Interviewer: What surface of the target does this binder cover?

Designer: The target is an acylphosphatase from Lactobacillales. The antibody Fv covers two helices, their adjoining loops and the chain's N-terminus. All structures and outcomes here are computational, judged by a structure prediction model rather than an assay.

Interviewer: The target's sequence is: MKHLSINVDGLVQGVGFRYSTLQVAVELGVTGTVRNELDGSVSIEAEAPQKELYIFLNRVKSSPSPFGKVRKLDYTFSDDLQHYKKFTVIG

The starting Fv is: VH: QVQLQQSGAELMKPGASVKISCKATGYTAKNYSIEWVKQRPGHGLEWIGEIIPTVDLIHYNEKFKGKATFTADKSSNTAYMQLSSLTSEDSAVYYCARAIIGLGLYPLYWGQGTSVTVSS VL: DIKMTQSPSSMYASLGERVTITCKASQDISYLLNWFQQKPGKSPKTLIYRADRLMDGVPSRFSGSGSGQDYSLTISSLEYEDMGIYYCLQYEDLPNTFGSGTKLEIK

A model of the two together, with the target as the first chain:
Amino acid sequence: MKHLSINVDGLVQGVGFRYSTLQVAVELGVTGTVRNELDGSVSIEAEAPQKELYIFLNRVKSSPSPFGKVRKLDYTFSDDLQHYKKFTVIG
Amino acid sequence: QVQLQQSGAELMKPGASVKISCKATGYTAKNYSIEWVKQRPGHGLEWIGEIIPTVDLIHYNEKFKGKATFTADKSSNTAYMQLSSLTSEDSAVYYCARAIIGLGLYPLYWGQGTSVTVSS
Amino acid sequence: DIKMTQSPSSMYASLGERVTITCKASQDISYLLNWFQQKPGKSPKTLIYRADRLMDGVPSRFSGSGSGQDYSLTISSLEYEDMGIYYCLQYEDLPNTFGSGTKLEIK
Repeated sequence: MKHLSINVDGLVQGVGFRYSTLQVAVELGVTGTVRNELDGSVSIEAEAPQKELYIFLNRVKSSPSPFGKVRKLDYTFSDDLQHYKKFTVIG
Repeated sequence: QVQLQQSGAELMKPGASVKISCKATGYTAKNYSIEWVKQRPGHGLEWIGEIIPTVDLIHYNEKFKGKATFTADKSSNTAYMQLSSLTSEDSAVYYCARAIIGLGLYPLYWGQGTSVTVSS
Repeated sequence: DIKMTQSPSSMYASLGERVTITCKASQDISYLLNWFQQKPGKSPKTLIYRADRLMDGVPSRFSGSGSGQDYSLTISSLEYEDMGIYYCLQYEDLPNTFGSGTKLEIK
């Protein structure tokens, strides 16, 4: 189990990005959160086995929404688990 | 069930390259990996690395970086491993295995193996 | 790299005996471990995935258990066809790593 933090910039708010991210998370069994940030970016916290997280990260990087476009993506893996029980849209 | 068919045995000279194929039939999944594994007598099983074709992702075991190169043809459901600059230490049986990825579940389905013999 | 310490390296057992093979990981692998059987001249066959999930078509006499760093494969009643080499694999962290194997022979 790993923790993955992601911040995405681009056309990522108001385009179904968070909902589409939730769908990918459910498909893979990823737990965590996704939120819109005030600066127009989207922040994601994700926990799953490492292979699921690599797939999840690449799906996010390519925009899970057909209406979104990712221009910049920053991410960090860690072993510090928050132990999320589900994947939640929180803002 | 997934069935994996690997290419046949190879007898190779030192310094050459060989390309092993691994064709999958009988199952489709959105999220899968092809794992490559080396087995030499007395050395057990060694993980060479993996390719995840649906997201164009490749991971090599550092020990095999520069030795092994992975590719895949999604249209034919075939993965390939090329081994370069062959030496006698590359003589082994090489396996591919296909894993379904999701929910922390990683069932592996193995190919029959490909024997590579490098003349000394 | 996560080291997988598998024991025993070899063993003899009688038909009908309960057999247990163990793998210990150098760190917590959170159930992300598979068990394989390899018969002479054959490719490996997956028996158990995610520590305790039985692959379809694998006899119910096989079971997996464990958590954290410590995992076991159990054969409840040994049959002649169970002879071979058993391996574990962790997939918690890259590179994925195998145990060194356990050769199981029938007395």

HC and LC mark the heavy and light chains, each numbered sequentially, and unmarked residues are the target's. The starting design is our reference. What about N to F at HC position 31 with G to I at HC position 104?

Designer: HC N31 hydrogen-bonds to E27 and rests against L28, while the HC G104 backbone bonds to E52. The variant is predicted to bind far worse, with no reliable pose. Lost polar bonding or crowding could be responsible.

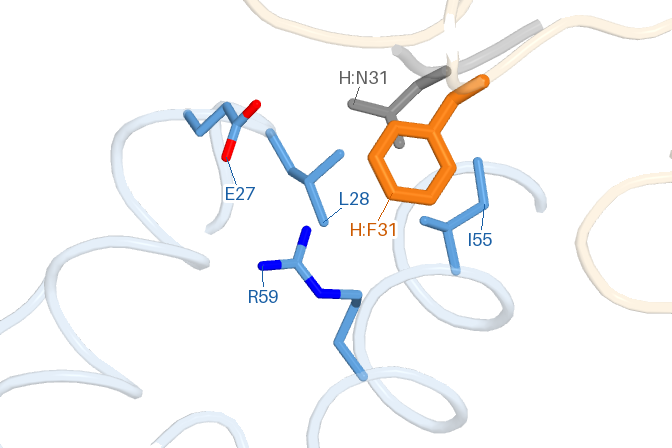
N to F at HC position 31 near E27 and L28, with old side chains gray, new ones orange and target residues blue. Only one of the repeated predictions is pictured each time, with dashes for its possible hydrogen bonds; a bond that most other predictions lack is treated as absent in the text.

Interviewer: And I to L at HC position 101 with G to P at HC position 102?

Designer: HC I101 lies against K51, E52 and I55, and the HC G102 backbone bonds to E52. The modelled interface deteriorates sharply, leaving no dependable placement. Proline lacks a backbone NH and restricts the loop, though leucine may also fit poorly.

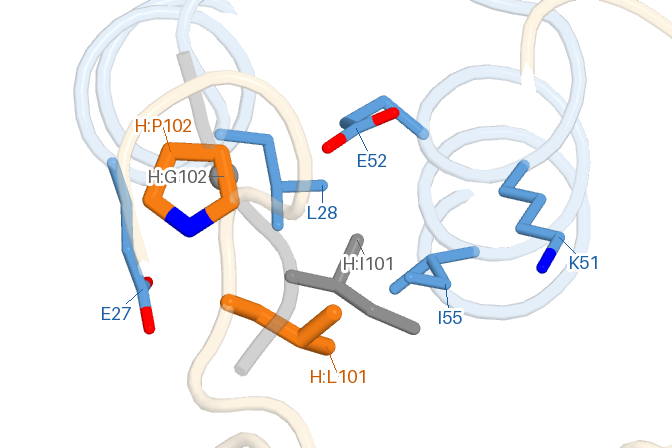
The edits at HC positions 101 and 102, with K51, E52 and I55.

Interviewer: What does L to S at LC position 94 do?

Designer: LC L94 touches Q50 and Y54 and bonds to Q50 through its backbone. Predicted binding is about the same. Serine keeps only the backbone bond, suggesting that leucine's packing adds little.

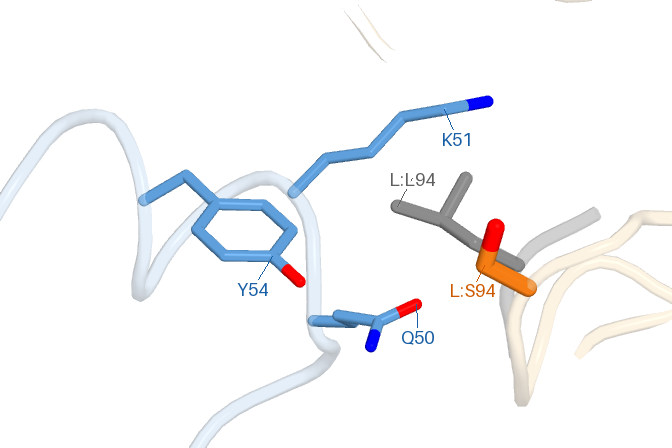
L to S at LC position 94, with Q50 and Y54.

Interviewer: How about G to S at HC position 102 with L to F at HC position 105?

Designer: The glycine bonds to E52, which HC L105 only grazes. This pair is predicted to bind much worse, and its pose is uncertain. Either larger residue might distort the HC CDR3 loop.

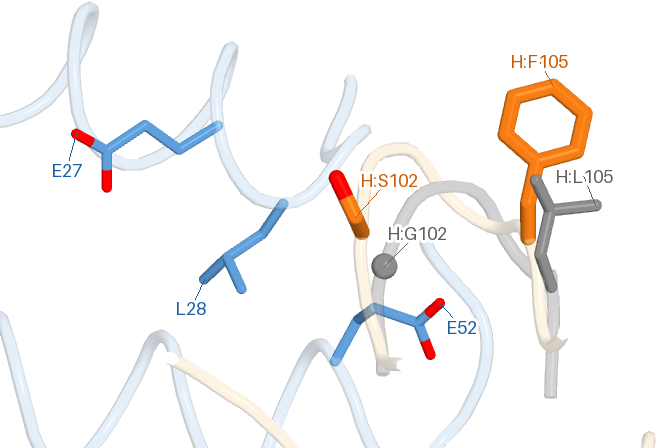
The edits at HC positions 102 and 105, with L28 and E52.

Interviewer: Take G to D at HC position 102 with N to P at LC position 96.

Designer: Alongside the glycine's bond to E52, LC N96 hydrogen-bonds to K51. The modelled interface deteriorates badly, and no convincing pose emerges. Aspartate may repel E52, and proline cannot replace asparagine's polar side chain.

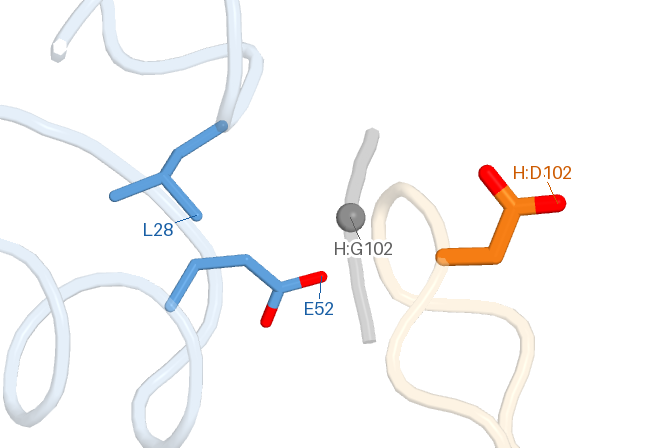
G to D at HC position 102, with L28 and E52.

Interviewer: What about V to I at HC position 55 with L to Y at LC position 94?

Designer: HC V55, in CDR2, touches the target's I55, N58 and R59, and LC L94 meets Q50 and Y54. The variant is predicted to bind better and becomes the reference. The isoleucine covers Y54, I55 and N58, while the tyrosine leans on Q50. Fuller coverage of this helix may help, but HC N31 and HC I52 lose contacts, and neither edit is isolated.

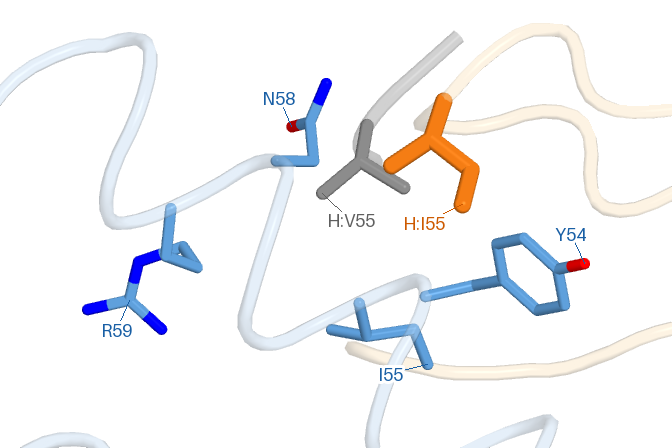
V to I at HC position 55, with the target's Y54, I55, N58 and R59.

Interviewer: And L to Y at HC position 103?

Designer: In this reference, the leucine's backbone bonds to L28 and E52. The modelled interface improves greatly, so the edit carries forward. Tyrosine keeps both bonds, lies against L28 and G29, and hydrogen-bonds to the V26 backbone. HC N31 and HC I52 also regain their contacts. An aromatic ring with a polar tip seems to suit this helix end, where backbone carbonyls are typically exposed.

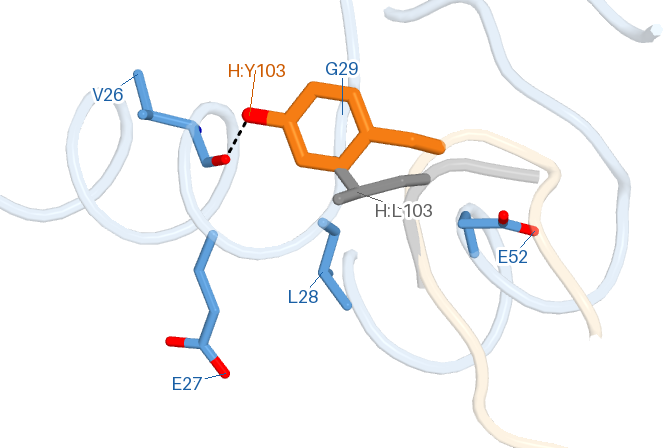
L to Y at HC position 103, with V26, L28, G29 and E52.

Interviewer: What comes of I to T at HC position 100 with S to Y at LC position 30?

Designer: HC I100 has no stable target contact, and LC S30 just brushes M1. Together the edits are predicted to bind better, giving a new reference. The tyrosine reaches M1 and L81, plausibly burying more nonpolar surface. Threonine makes no steady contact but could act indirectly, since HC S33 and HC I52 now meet K51.

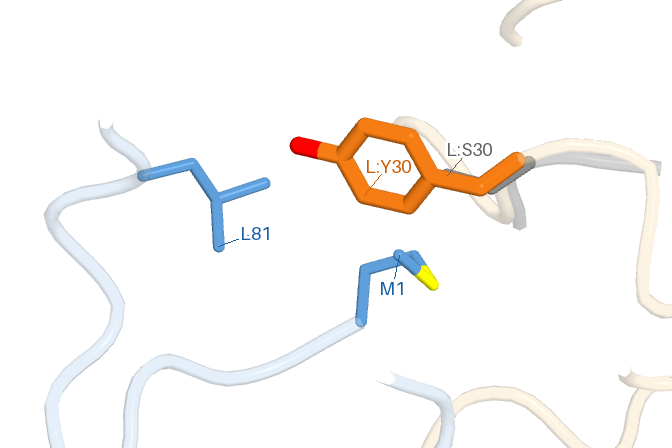
S to Y at LC position 30, with M1 and L81.

Interviewer: Consider G to I at HC position 104 with D to Y at LC position 93.

Designer: The glycine's backbone bonds to E52, while LC D93 forms a salt bridge with K2 and a hydrogen bond with Q50. The variant is predicted to bind far worse and cannot be placed reliably. Tyrosine removes a complementary charge, and branched isoleucine, present in both poseless variants at HC position 104, may strain the loop.

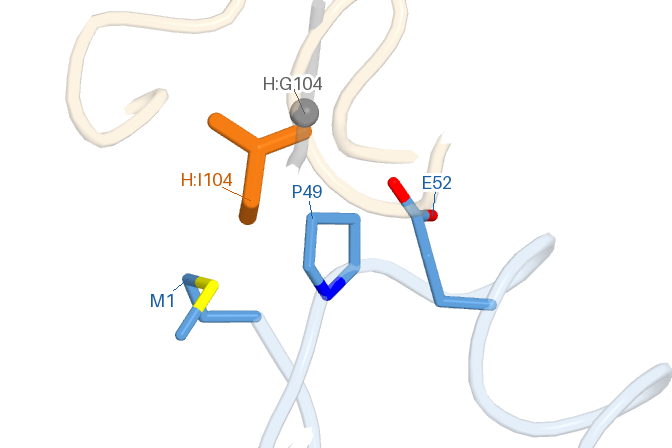
G to I at HC position 104, overlaid on the reference pose, with M1, P49 and E52.

Interviewer: What about Y to G at HC position 103?

Designer: The tyrosine engages V26, L28, G29 and E52. Without it, the modelled interface deteriorates. Glycine preserves the backbone bonds to L28 and E52, which points to the ring's packing and the bond to V26 as what is missed.

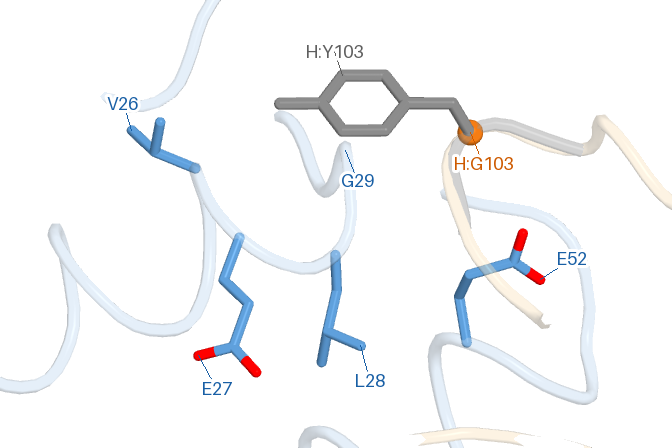
Y to G at HC position 103, with V26, L28, G29 and E52.

Interviewer: And E to K at HC position 50 with H to Y at HC position 59?

Designer: HC E50 makes a salt bridge with K51, and HC H59 rests on Y54. The modelled interface deteriorates severely, with no trustworthy pose. Facing K51 with another positive charge is the likelier cause, though the tyrosine may contribute.

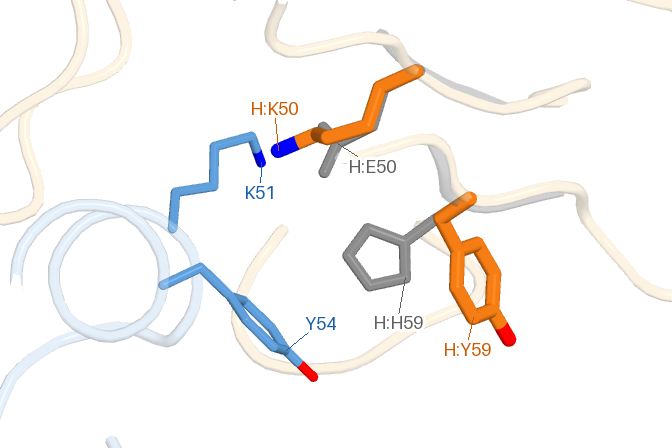
The edits at HC positions 50 and 59, overlaid on the reference pose, with K51 and Y54.

Interviewer: How do T to I at HC position 100 and Y to L at HC position 103 fare?

Designer: The threonine has no steady contact, while the tyrosine spans V26, L28, G29 and E52. Restoring both original residues gives a variant predicted to bind much worse. Leucine keeps only the backbone bonds, and HC S33 leaves K51. The drop exceeds that with glycine, hinting that threonine matters, although the contacts don't show how.

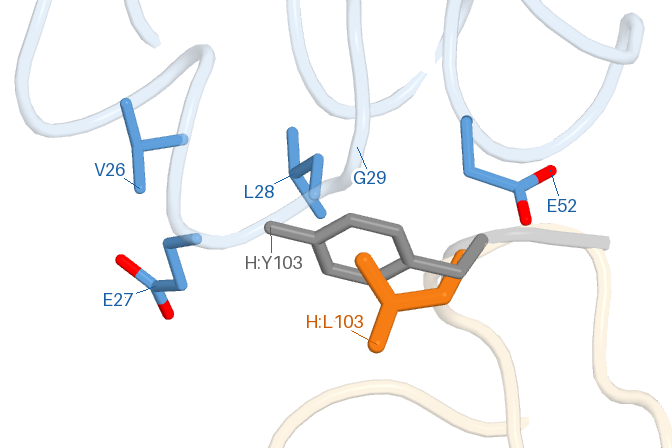
Y to L at HC position 103, with V26, L28, G29 and E52.

Interviewer: What about Y to M at HC position 103 with G to Q at HC position 104?

Designer: Both bond to E52 through the backbone, and the tyrosine also holds V26, L28 and G29. This variant is predicted to bind worse. Methionine touches G29 and keeps the L28 bond but loses those to V26 and E52. Glutamine retains its E52 bond and reaches M1 and P49, so a side chain can fit there. That apparently cannot offset the losses, which include the HC K30 salt bridge with E27.

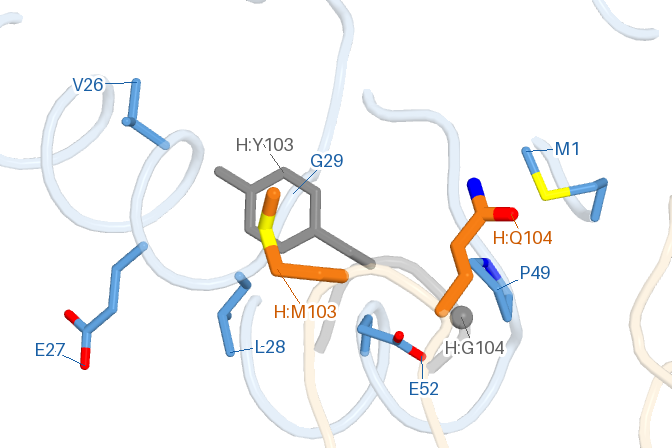
The edits at HC positions 103 and 104, with M1, V26, G29, P49 and E52.

Interviewer: And I to V at HC position 55 with Y to G at HC position 103?

Designer: The isoleucine covers the target's Y54, I55 and N58, and the tyrosine caps the helix at V26 and L28. The modelled interface deteriorates. Valine trades Y54 for R59, and glycine keeps just its backbone bonds. Glycine alone has a similar effect, so valine's share is unclear.

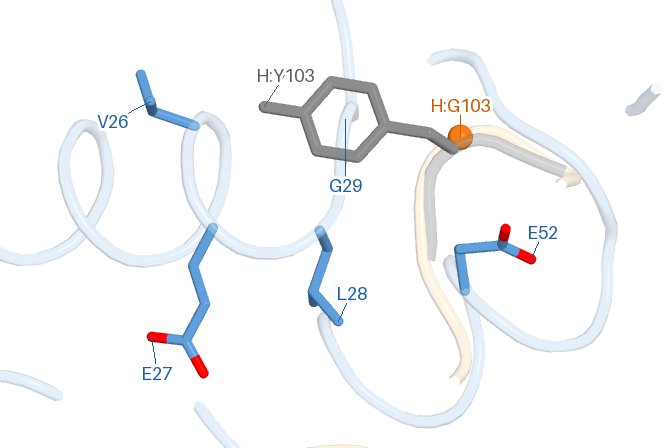
Y to G at HC position 103, with V26, E27, L28 and G29.

Interviewer: Take G to H at HC position 102 with Y to Q at HC position 106.

Designer: Both hydrogen-bond to E52, and HC Y106 also lies against K51 and E52. The pair is predicted to bind worse. Histidine hardly meets E52, glutamine bonds to K51 instead, and HC Y103 loses its backbone bond to L28. K51 gains further partners in HC S33 and HC E35, but these seemingly cannot replace the grip on E52.

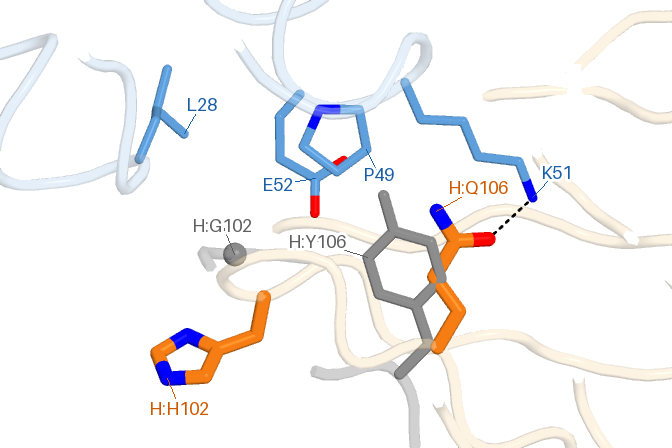
The edits at HC positions 102 and 106, with K51 and E52.

Interviewer: What does N to W at HC position 31 do?

Designer: Here the asparagine touches only the target's I55. The modelled interface is essentially unchanged, and the reference stays. Tryptophan bonds to E27 and spreads across L28, I55 and R59, while HC S33 and HC I52 leave K51. Gains and losses may cancel.

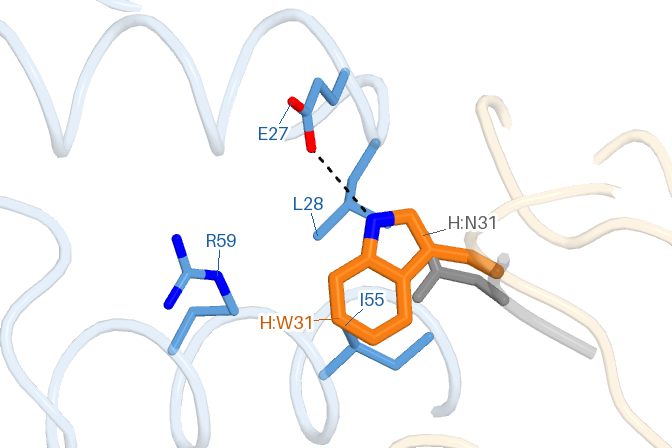
N to W at HC position 31, with E27, L28, I55 and R59.

Interviewer: Which design is best overall?

Designer: The variant combining HC I55, HC T100, HC Y103, LC Y30 and LC Y94. It has a confident pose and is predicted to bind far better than the start.

Its sequence is: VH: QVQLQQSGAELMKPGASVKISCKATGYTAKNYSIEWVKQRPGHGLEWIGEIIPTIDLIHYNEKFKGKATFTADKSSNTAYMQLSSLTSEDSAVYYCARATIGYGLYPLYWGQGTSVTVSS VL: DIKMTQSPSSMYASLGERVTITCKASQDIYYLLNWFQQKPGKSPKTLIYRADRLMDGVPSRFSGSGSGQDYSLTISSLEYEDMGIYYCLQYEDYPNTFGSGTKLEIK

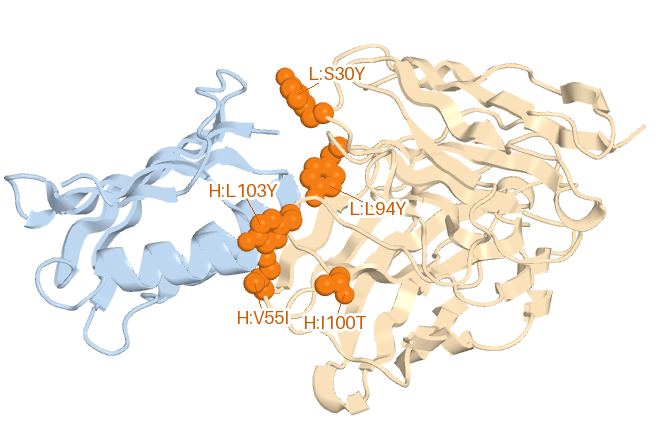
The final complex, target pale blue and binder pale orange, with changed side chains as orange spheres.

Interviewer: So what does this target want from a binder?

Designer: Most clearly, the predictions favor tyrosine at HC position 103, bonding to V26 and covering L28 and G29. They also favor glycines at HC positions 102 and 104, whose backbones join HC Y106 in holding E52, and acidic HC E50 and LC D93 opposite K51 and K2. Nonpolar residues at HC positions 55 and 101 against the target's I55, LC Y30 against M1 and L81, and HC T100 belong to the favored design, though all this support comes from paired edits. HC position 31 and LC position 94 tolerate some variety.

The predictions argue against removing the HC Y103 ring and, less certainly, against proline or bulk in the CDR3 glycine positions, an acid beside E52, or a positive charge facing K51.